The target is a Sel1 repeat family protein from Erysipelotrichaceae: MEESIKDQFLRTYRRESSFLDSIKQKAALGDENAMYQLGLCYYYGNYGVPKNNKTAFDWFIKAANLGHMIAQYYTGYCFEKSIGVPRNAVQRAKYYGLAAQQGFMNAQYEMGYLYEYGIGIEKDEKKLRKCFN

The starting design is a 92-residue minibinder: DEGRKELLKERKEFIDEQIKLAQEFIDIAKEYFEEKGVDSEELKKILKEFQEFRKEMKKLRKKLGDDADFELFHKMLKKHRKALDKLAEILQ

Computed backbone of the complex, before any changes:
Amino acid sequence: MEESIKDQFLRTYRRESSFLDSIKQKAALGDENAMYQLGLCYYYGNYGVPKNNKTAFDWFIKAANLGHMIAQYYTGYCFEKSIGVPRNAVQRAKYYGLAAQQGFMNAQYEMGYLYEYGIGIEKDEKKLRKCFN
Amino acid sequence: DEGRKELLKERKEFIDEQIKLAQEFIDIAKEYFEEKGVDSEELKKILKEFQEFRKEMKKLRKKLGDDADFELFHKMLKKHRKALDKLAEILQ
């Protein structure tokens, strides 16, 4: 008469399991948060996809170029650690800088380090001070 | 600053959703366990995994989330998914 407890579980489980399909659809429609979430799925190997650094980077940089703050940070991180892309100090500084401009503290800290040592960007003590103070 | 507030809002909403779903799975598992009278060690372990996951998600909710918390969150989400898959196999 009423839905069995087994059927309730399976319905809820299948709804939760469709998360990957949902964010794929939203990402295809240009949703930068969905692109970021899809990047995380491939970066960690969640929701039934195998871990894939190249695919993760491709989704992160797409979201980053649309202005997604956290994706900008992760894109900089990928260039720093050679995750799915060859290491590139200039691109590292570019994407960390974009996230820092949006107020992401971890990126602001990274930019301070980059200004201090001139990594991918000219040394700049004035901008270094702004990152730490 | 406004970007950081938006990030924090997104993290909170995602964590809140995971807490809600975890509670739904806990409630269903408990009711199934009681209804069937099954005292399986495997089911007890799965229920404990759901309860622990919910507990850890509530801790992350309080932390307001940094990047290390996001890495931990996704690691726990992967483990939680494995427990869900095991229960789904048992119920099918």

The site spans a helical stretch of the target from I5 to F19, a tyrosine-rich region from N33 to G48, and a patch around I70, Y74 and F104. The starting binder has no reliable placement on it. Structures and outcomes here are computed rather than measured, so read every change in binding as a prediction. Each mutant is built on the best design so far and compared with it.

What happens with I to V at binder position 28 and L to I at position 87? Predicted affinity falls, and both swaps are dropped. Neither version docks convincingly, so contacts cannot explain the loss.

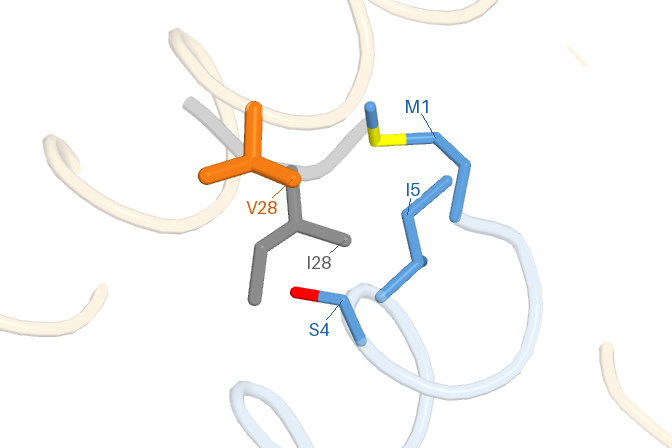
I to V at position 28 near target M1, S4 and I5, with the old binder overlaid on the new pose (old side chain gray, new orange, target residues blue). In every panel, a dashed line is a polar contact in that particular model; the text goes by what most predictions agree on, which may be fewer bonds.

How about F to H at position 14 with L to F at position 21? This is a predicted gain, and both swaps stay. The binder now has a defined pose, with H14 against target F19 and F21 against target R15 and E16. A phenyl ring may suit the carbon stems of those charged residues, though either swap could be responsible.

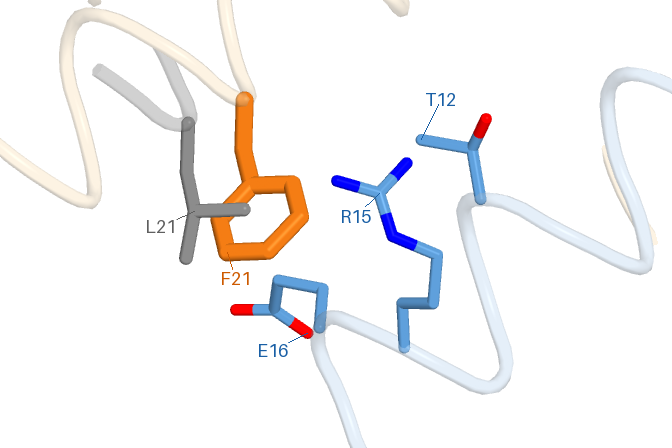
L to F at position 21, beside target T12, R15 and E16.

Does Y to L at position 32 matter? Predicted affinity is about the same, so Y32 stays. Both side chains rest on target I5, suggesting that this contact needs no ring.

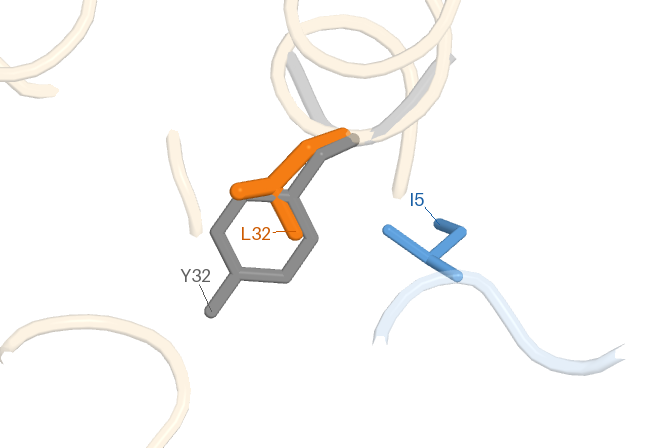
Y to L at position 32, overlaid beside target I5.

What does L to I at position 60 do? The prediction hardly moves, and L60 remains. Here on the binder's second helix, neither residue makes lasting contact with the target.

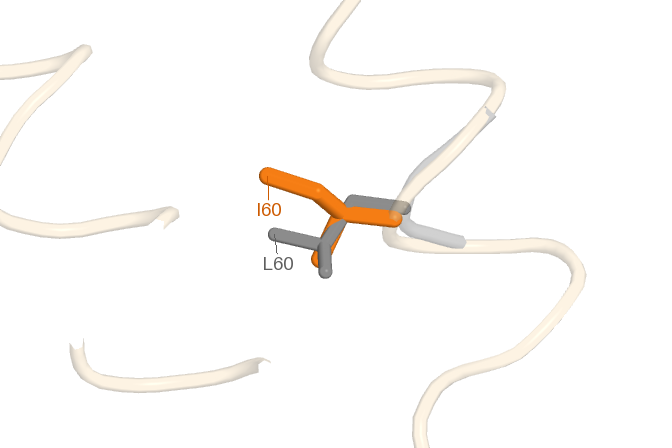
L to I at position 60 in overlay, with no target residue near enough to draw.

What about K to I at position 20 and F to H at position 21? The mutant is a predicted loss and is discarded. Binder K20 sits near the similarly positive target R15, so replacing it should ease repulsion, yet the pose becomes uncertain. Losing F21's packing against target R15 and E16 may outweigh any relief.

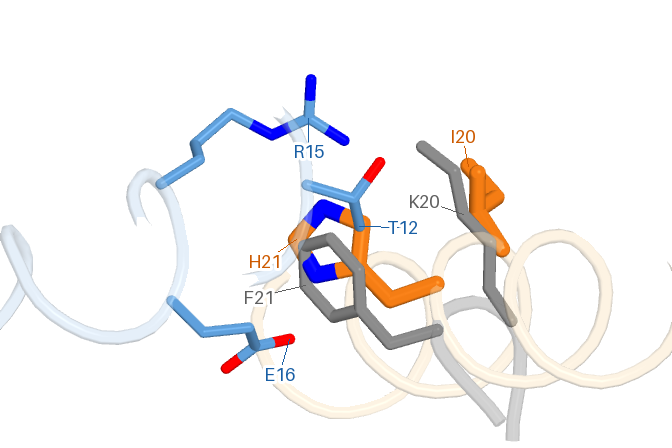
K to I at position 20 and F to H at position 21, near target T12, R15 and E16.

How do E to M at position 31 and F to Y at position 70 fare? Predicted affinity is essentially unchanged, and neither is kept. Binder M31 leans on target I5 just as E31 does. Y70 meets target Y44 more fully than F70, but binder I28 loses target Q8, possibly offsetting that.

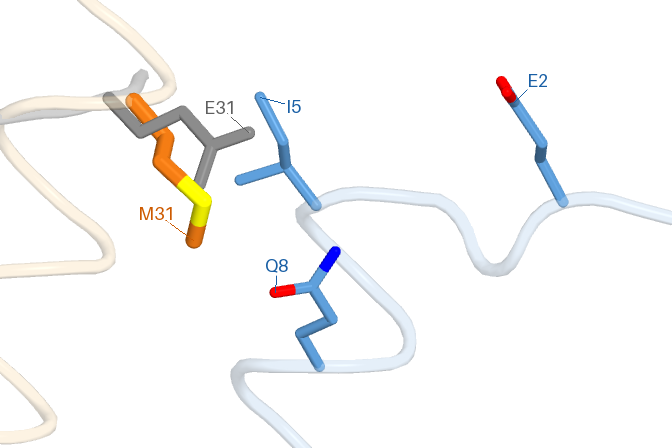
E to M at position 31, near target E2, I5 and Q8.

What comes of G to K at position 3, D to E at position 67 and D to Q at position 85? Predicted affinity rises, and all three carry forward. Where binder D67 only grazes target Y73, the longer E67 hydrogen bonds to target Y36 and Y74 and lies against I70, Y74 and F104. That reach is a plausible cause, since position 3 stays peripheral and position 85 loses a hydrogen bond to target Y13. However, binder Q18, H74 and R81 also pick up contacts.

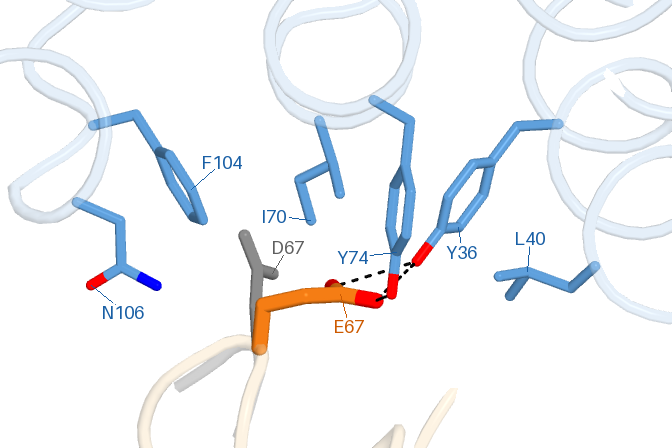
D to E at position 67, overlaid among target Y36, L40, I70, Y74, F104 and N106.

And E to D at position 67 with L to I at position 87? A large predicted loss rules this mutant out, and its placement is unreliable. The shorter acid may fall short of target Y36 and Y74, while isoleucine may fit target F9 less well than L87 does.

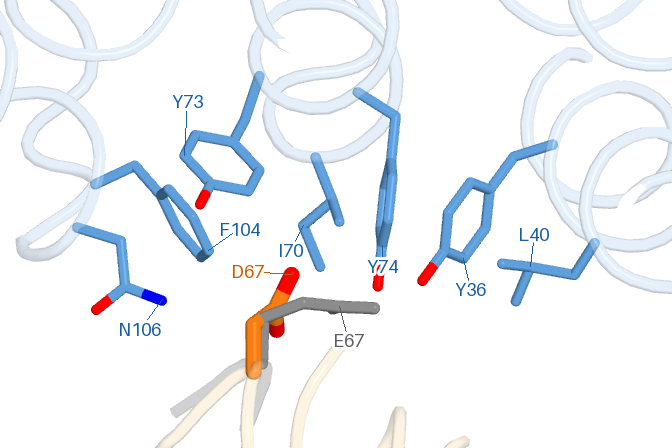
E to D at position 67, near target Y36, I70, Y74 and F104.

What follows from E to Q at position 10, L to Y at position 77 and L to F at position 84? Predicted affinity falls sharply, and none is retained. Binder E10 hydrogen bonds to target N33, L77 nestles against N46 and Y47, and L84 touches Y13. The mutant has no dependable pose, perhaps because the rings crowd spaces sized for leucine.

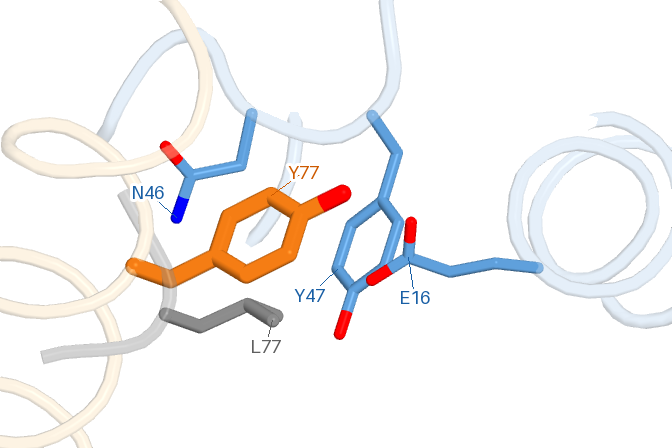
L to Y at position 77, beside target E16, N46 and Y47.

What about F to N at position 21, E to K at position 67 and L to K at position 77? The predicted loss is large, so all three go. Binder N21 hydrogen bonds to target R15 and K77 forms a salt bridge with target E16, but K67 gives up the bonds to target Y36 and Y74. Binder L7 and H14 lose contacts too, which the new polar pairings apparently cannot make up for.

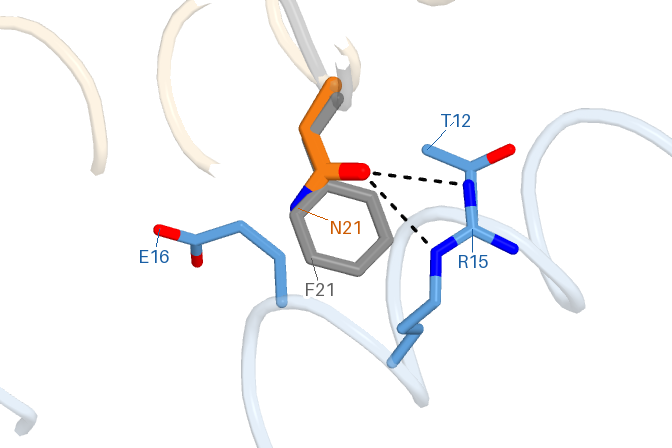
F to N at position 21, beside target T12, R15 and E16.

What does R to L at position 4 do? It brings a predicted gain and joins the best design so far. Binder R4 brushes target Q102 and G103, whereas L4 brushes M69. A hydrophobic neighbor may suit that methionine, although so light a contact explains little.

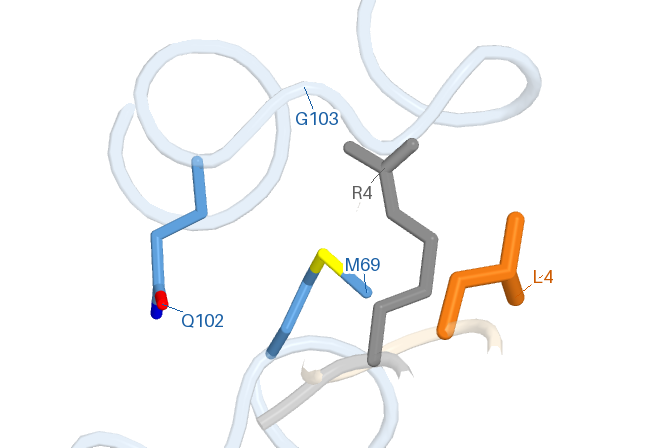
R to L at position 4, near target M69, Q102 and G103.

How do E to V at position 71 and L to S at position 77 fare? Predicted affinity falls steeply, and both are rejected. Position 71 still touches target Y44, but S77 trades leucine's packing against target N46 and Y47 for a hydrogen bond to N46. Binder H14 and Q18 also lose contacts with Y47, suggesting that L77 helps organize this patch.

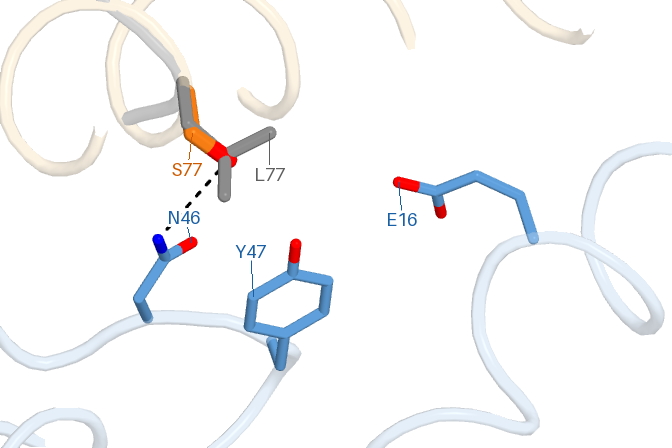
L to S at position 77, beside target E16, N46 and Y47.

What happens with E to D at position 24, K to E at position 78 and R to M at position 81? The result is a large predicted loss, and the mutant, which has no clear pose, is set aside. The original residues form a polar network: binder E24 pairs with target R15, K78 bonds to the backbone of target Y44, and R81 pairs with target E16 while bonding to Y13 and S17. Shortening, reversing and removing these charges probably disrupts it.

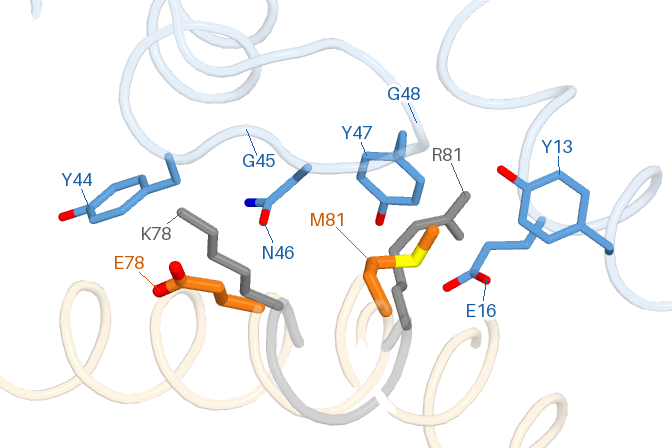
R to M at position 81 and K to E at position 78, near target Y13, E16, Y44 and Y47.

How about F to N at position 21 with H to F at position 74? Predicted affinity falls a long way, and neither stays. Binder F74 keeps its contacts with target L40 and Y44 but lacks histidine's side-chain hydrogen bond to N46. N21 again bonds to target R15 at the cost of a ring. Either change could be to blame.

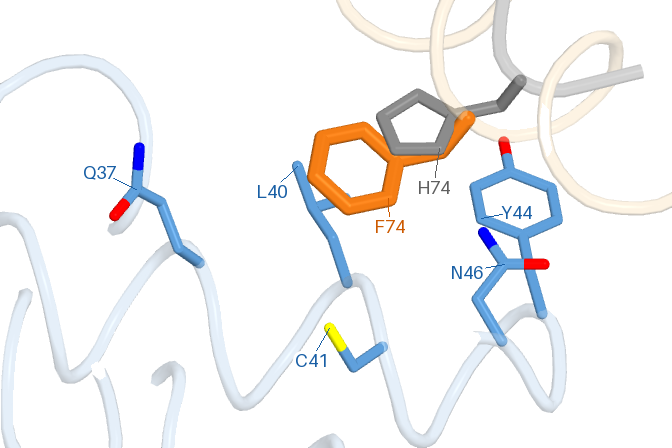
H to F at position 74, near target L40, Y44 and N46.

Does E to G at position 31 matter? Predicted affinity holds roughly steady, and E31 remains. Glycine scarcely reaches target I5, and binder E35 loses it too, so these contacts seem dispensable.

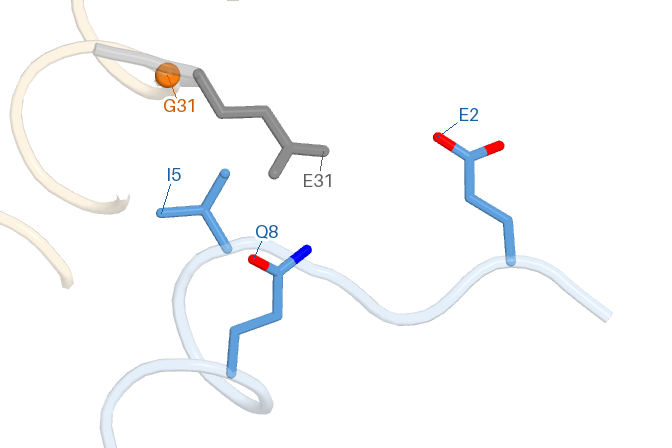
E to G at position 31, near target E2, I5 and Q8.

What does L to Q at position 87 do? Alone, it causes a large predicted loss and is dropped. Binder L87 rests against target F9, and with glutamine the pose becomes uncertain. That ring appears to need a hydrophobic partner here.

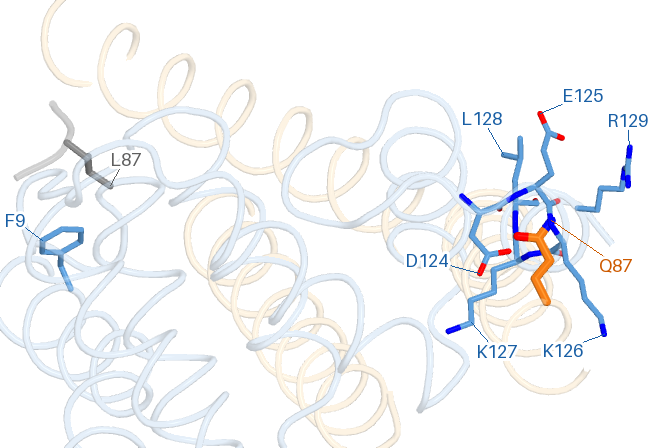
L to Q at position 87, overlaid on the earlier pose near target F9 and D124 to R129.

What comes of L to I at position 7 and A to Q at position 83? Predicted affinity rises, and both are kept. Binder I7 retains target I70 and adds H68, although E67 slips off target F104. Position 83 makes no lasting contact either way, so isoleucine's shape is the likelier contributor.

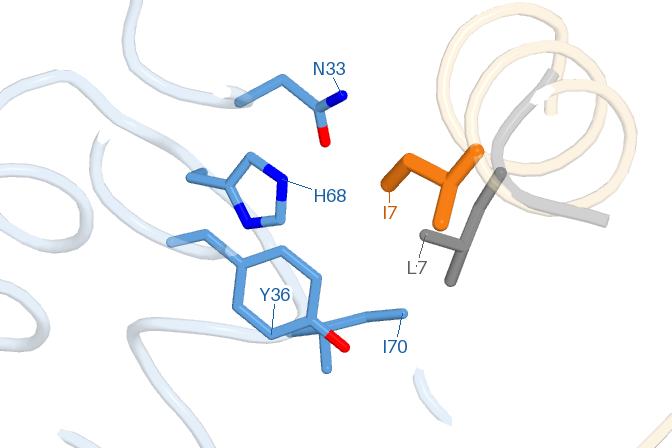
L to I at position 7, near target N33, Y36, H68 and I70.

And R to Q at position 11 with F to Y at position 70? The pair gives a predicted gain and carries forward. Binder Q11 preserves a hydrogen bond to target Y36, while Y70 touches Y36 as well as L40. Binder E71 now bonds to target Y74, and K75 meets target Y44. Since Y70 appears earlier in a neutral mutant, any benefit may depend on its neighbors.

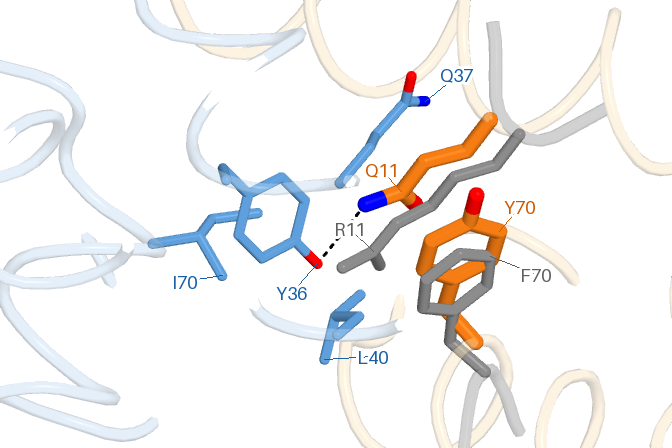
F to Y at position 70 and R to Q at position 11, near target Y36, Q37, L40 and I70.

What about F to Y at position 21 and Y to L at position 70? Predicted affinity falls, so neither is adopted. Binder Y21 keeps the contacts of F21, but L70 only skims target Y36 and Y74, and the new E71 and K75 contacts vanish. That points tentatively to the missing ring at position 70.

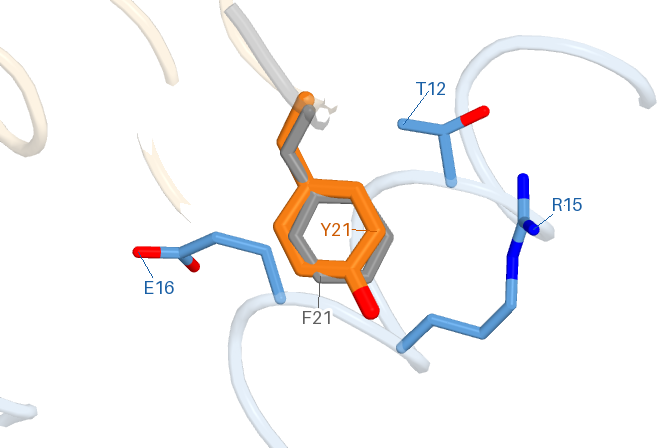
F to Y at position 21, beside target T12, R15 and E16.

The best design overall, a large predicted gain over the start, carries K3, L4, I7, Q11, H14, F21, E67, Y70, Q83 and Q85: DEKLKEILKEQKEHIDEQIKFAQEFIDIAKEYFEEKGVDSEELKKILKEFQEFRKEMKKLRKKLGDEADYELFHKMLKKHRKQLQKLAEILQ

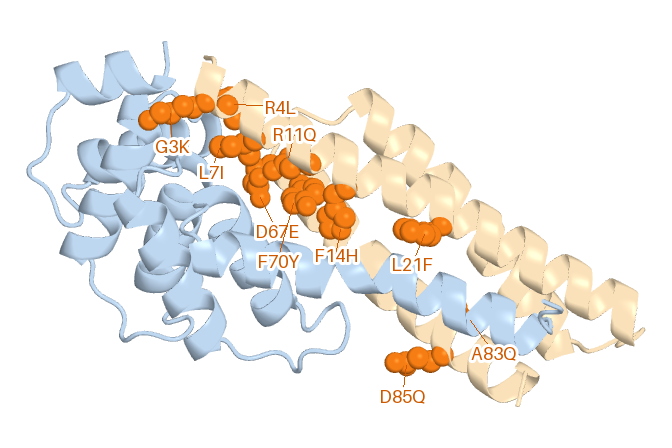
The final complex, with the target pale blue, the binder pale orange and side chains changed from the start as orange spheres.

The predictions favor a binder that presents its first and third helices to this target. They favor rings at position 21, against target R15 and E16, and at position 70, against target Y36 and L40. Aliphatic side chains suit positions 4 and 7 beside target H68 to I70, as does leucine at 77, 84 and 87 against target Y47, Y13 and F9 respectively. The preferred polar partners are binder E67 for target Y36 and Y74, H14 for Y47, H74 for N46, and the charged E24, K78 and R81.

The models disfavor polar replacements at 21, 77 and 87, larger rings in place of the interface leucines, and shortened or reversed charges in the polar network. Most of those lessons come from combined swaps, and the clearest single warning is to avoid glutamine in place of the leucine facing target F9.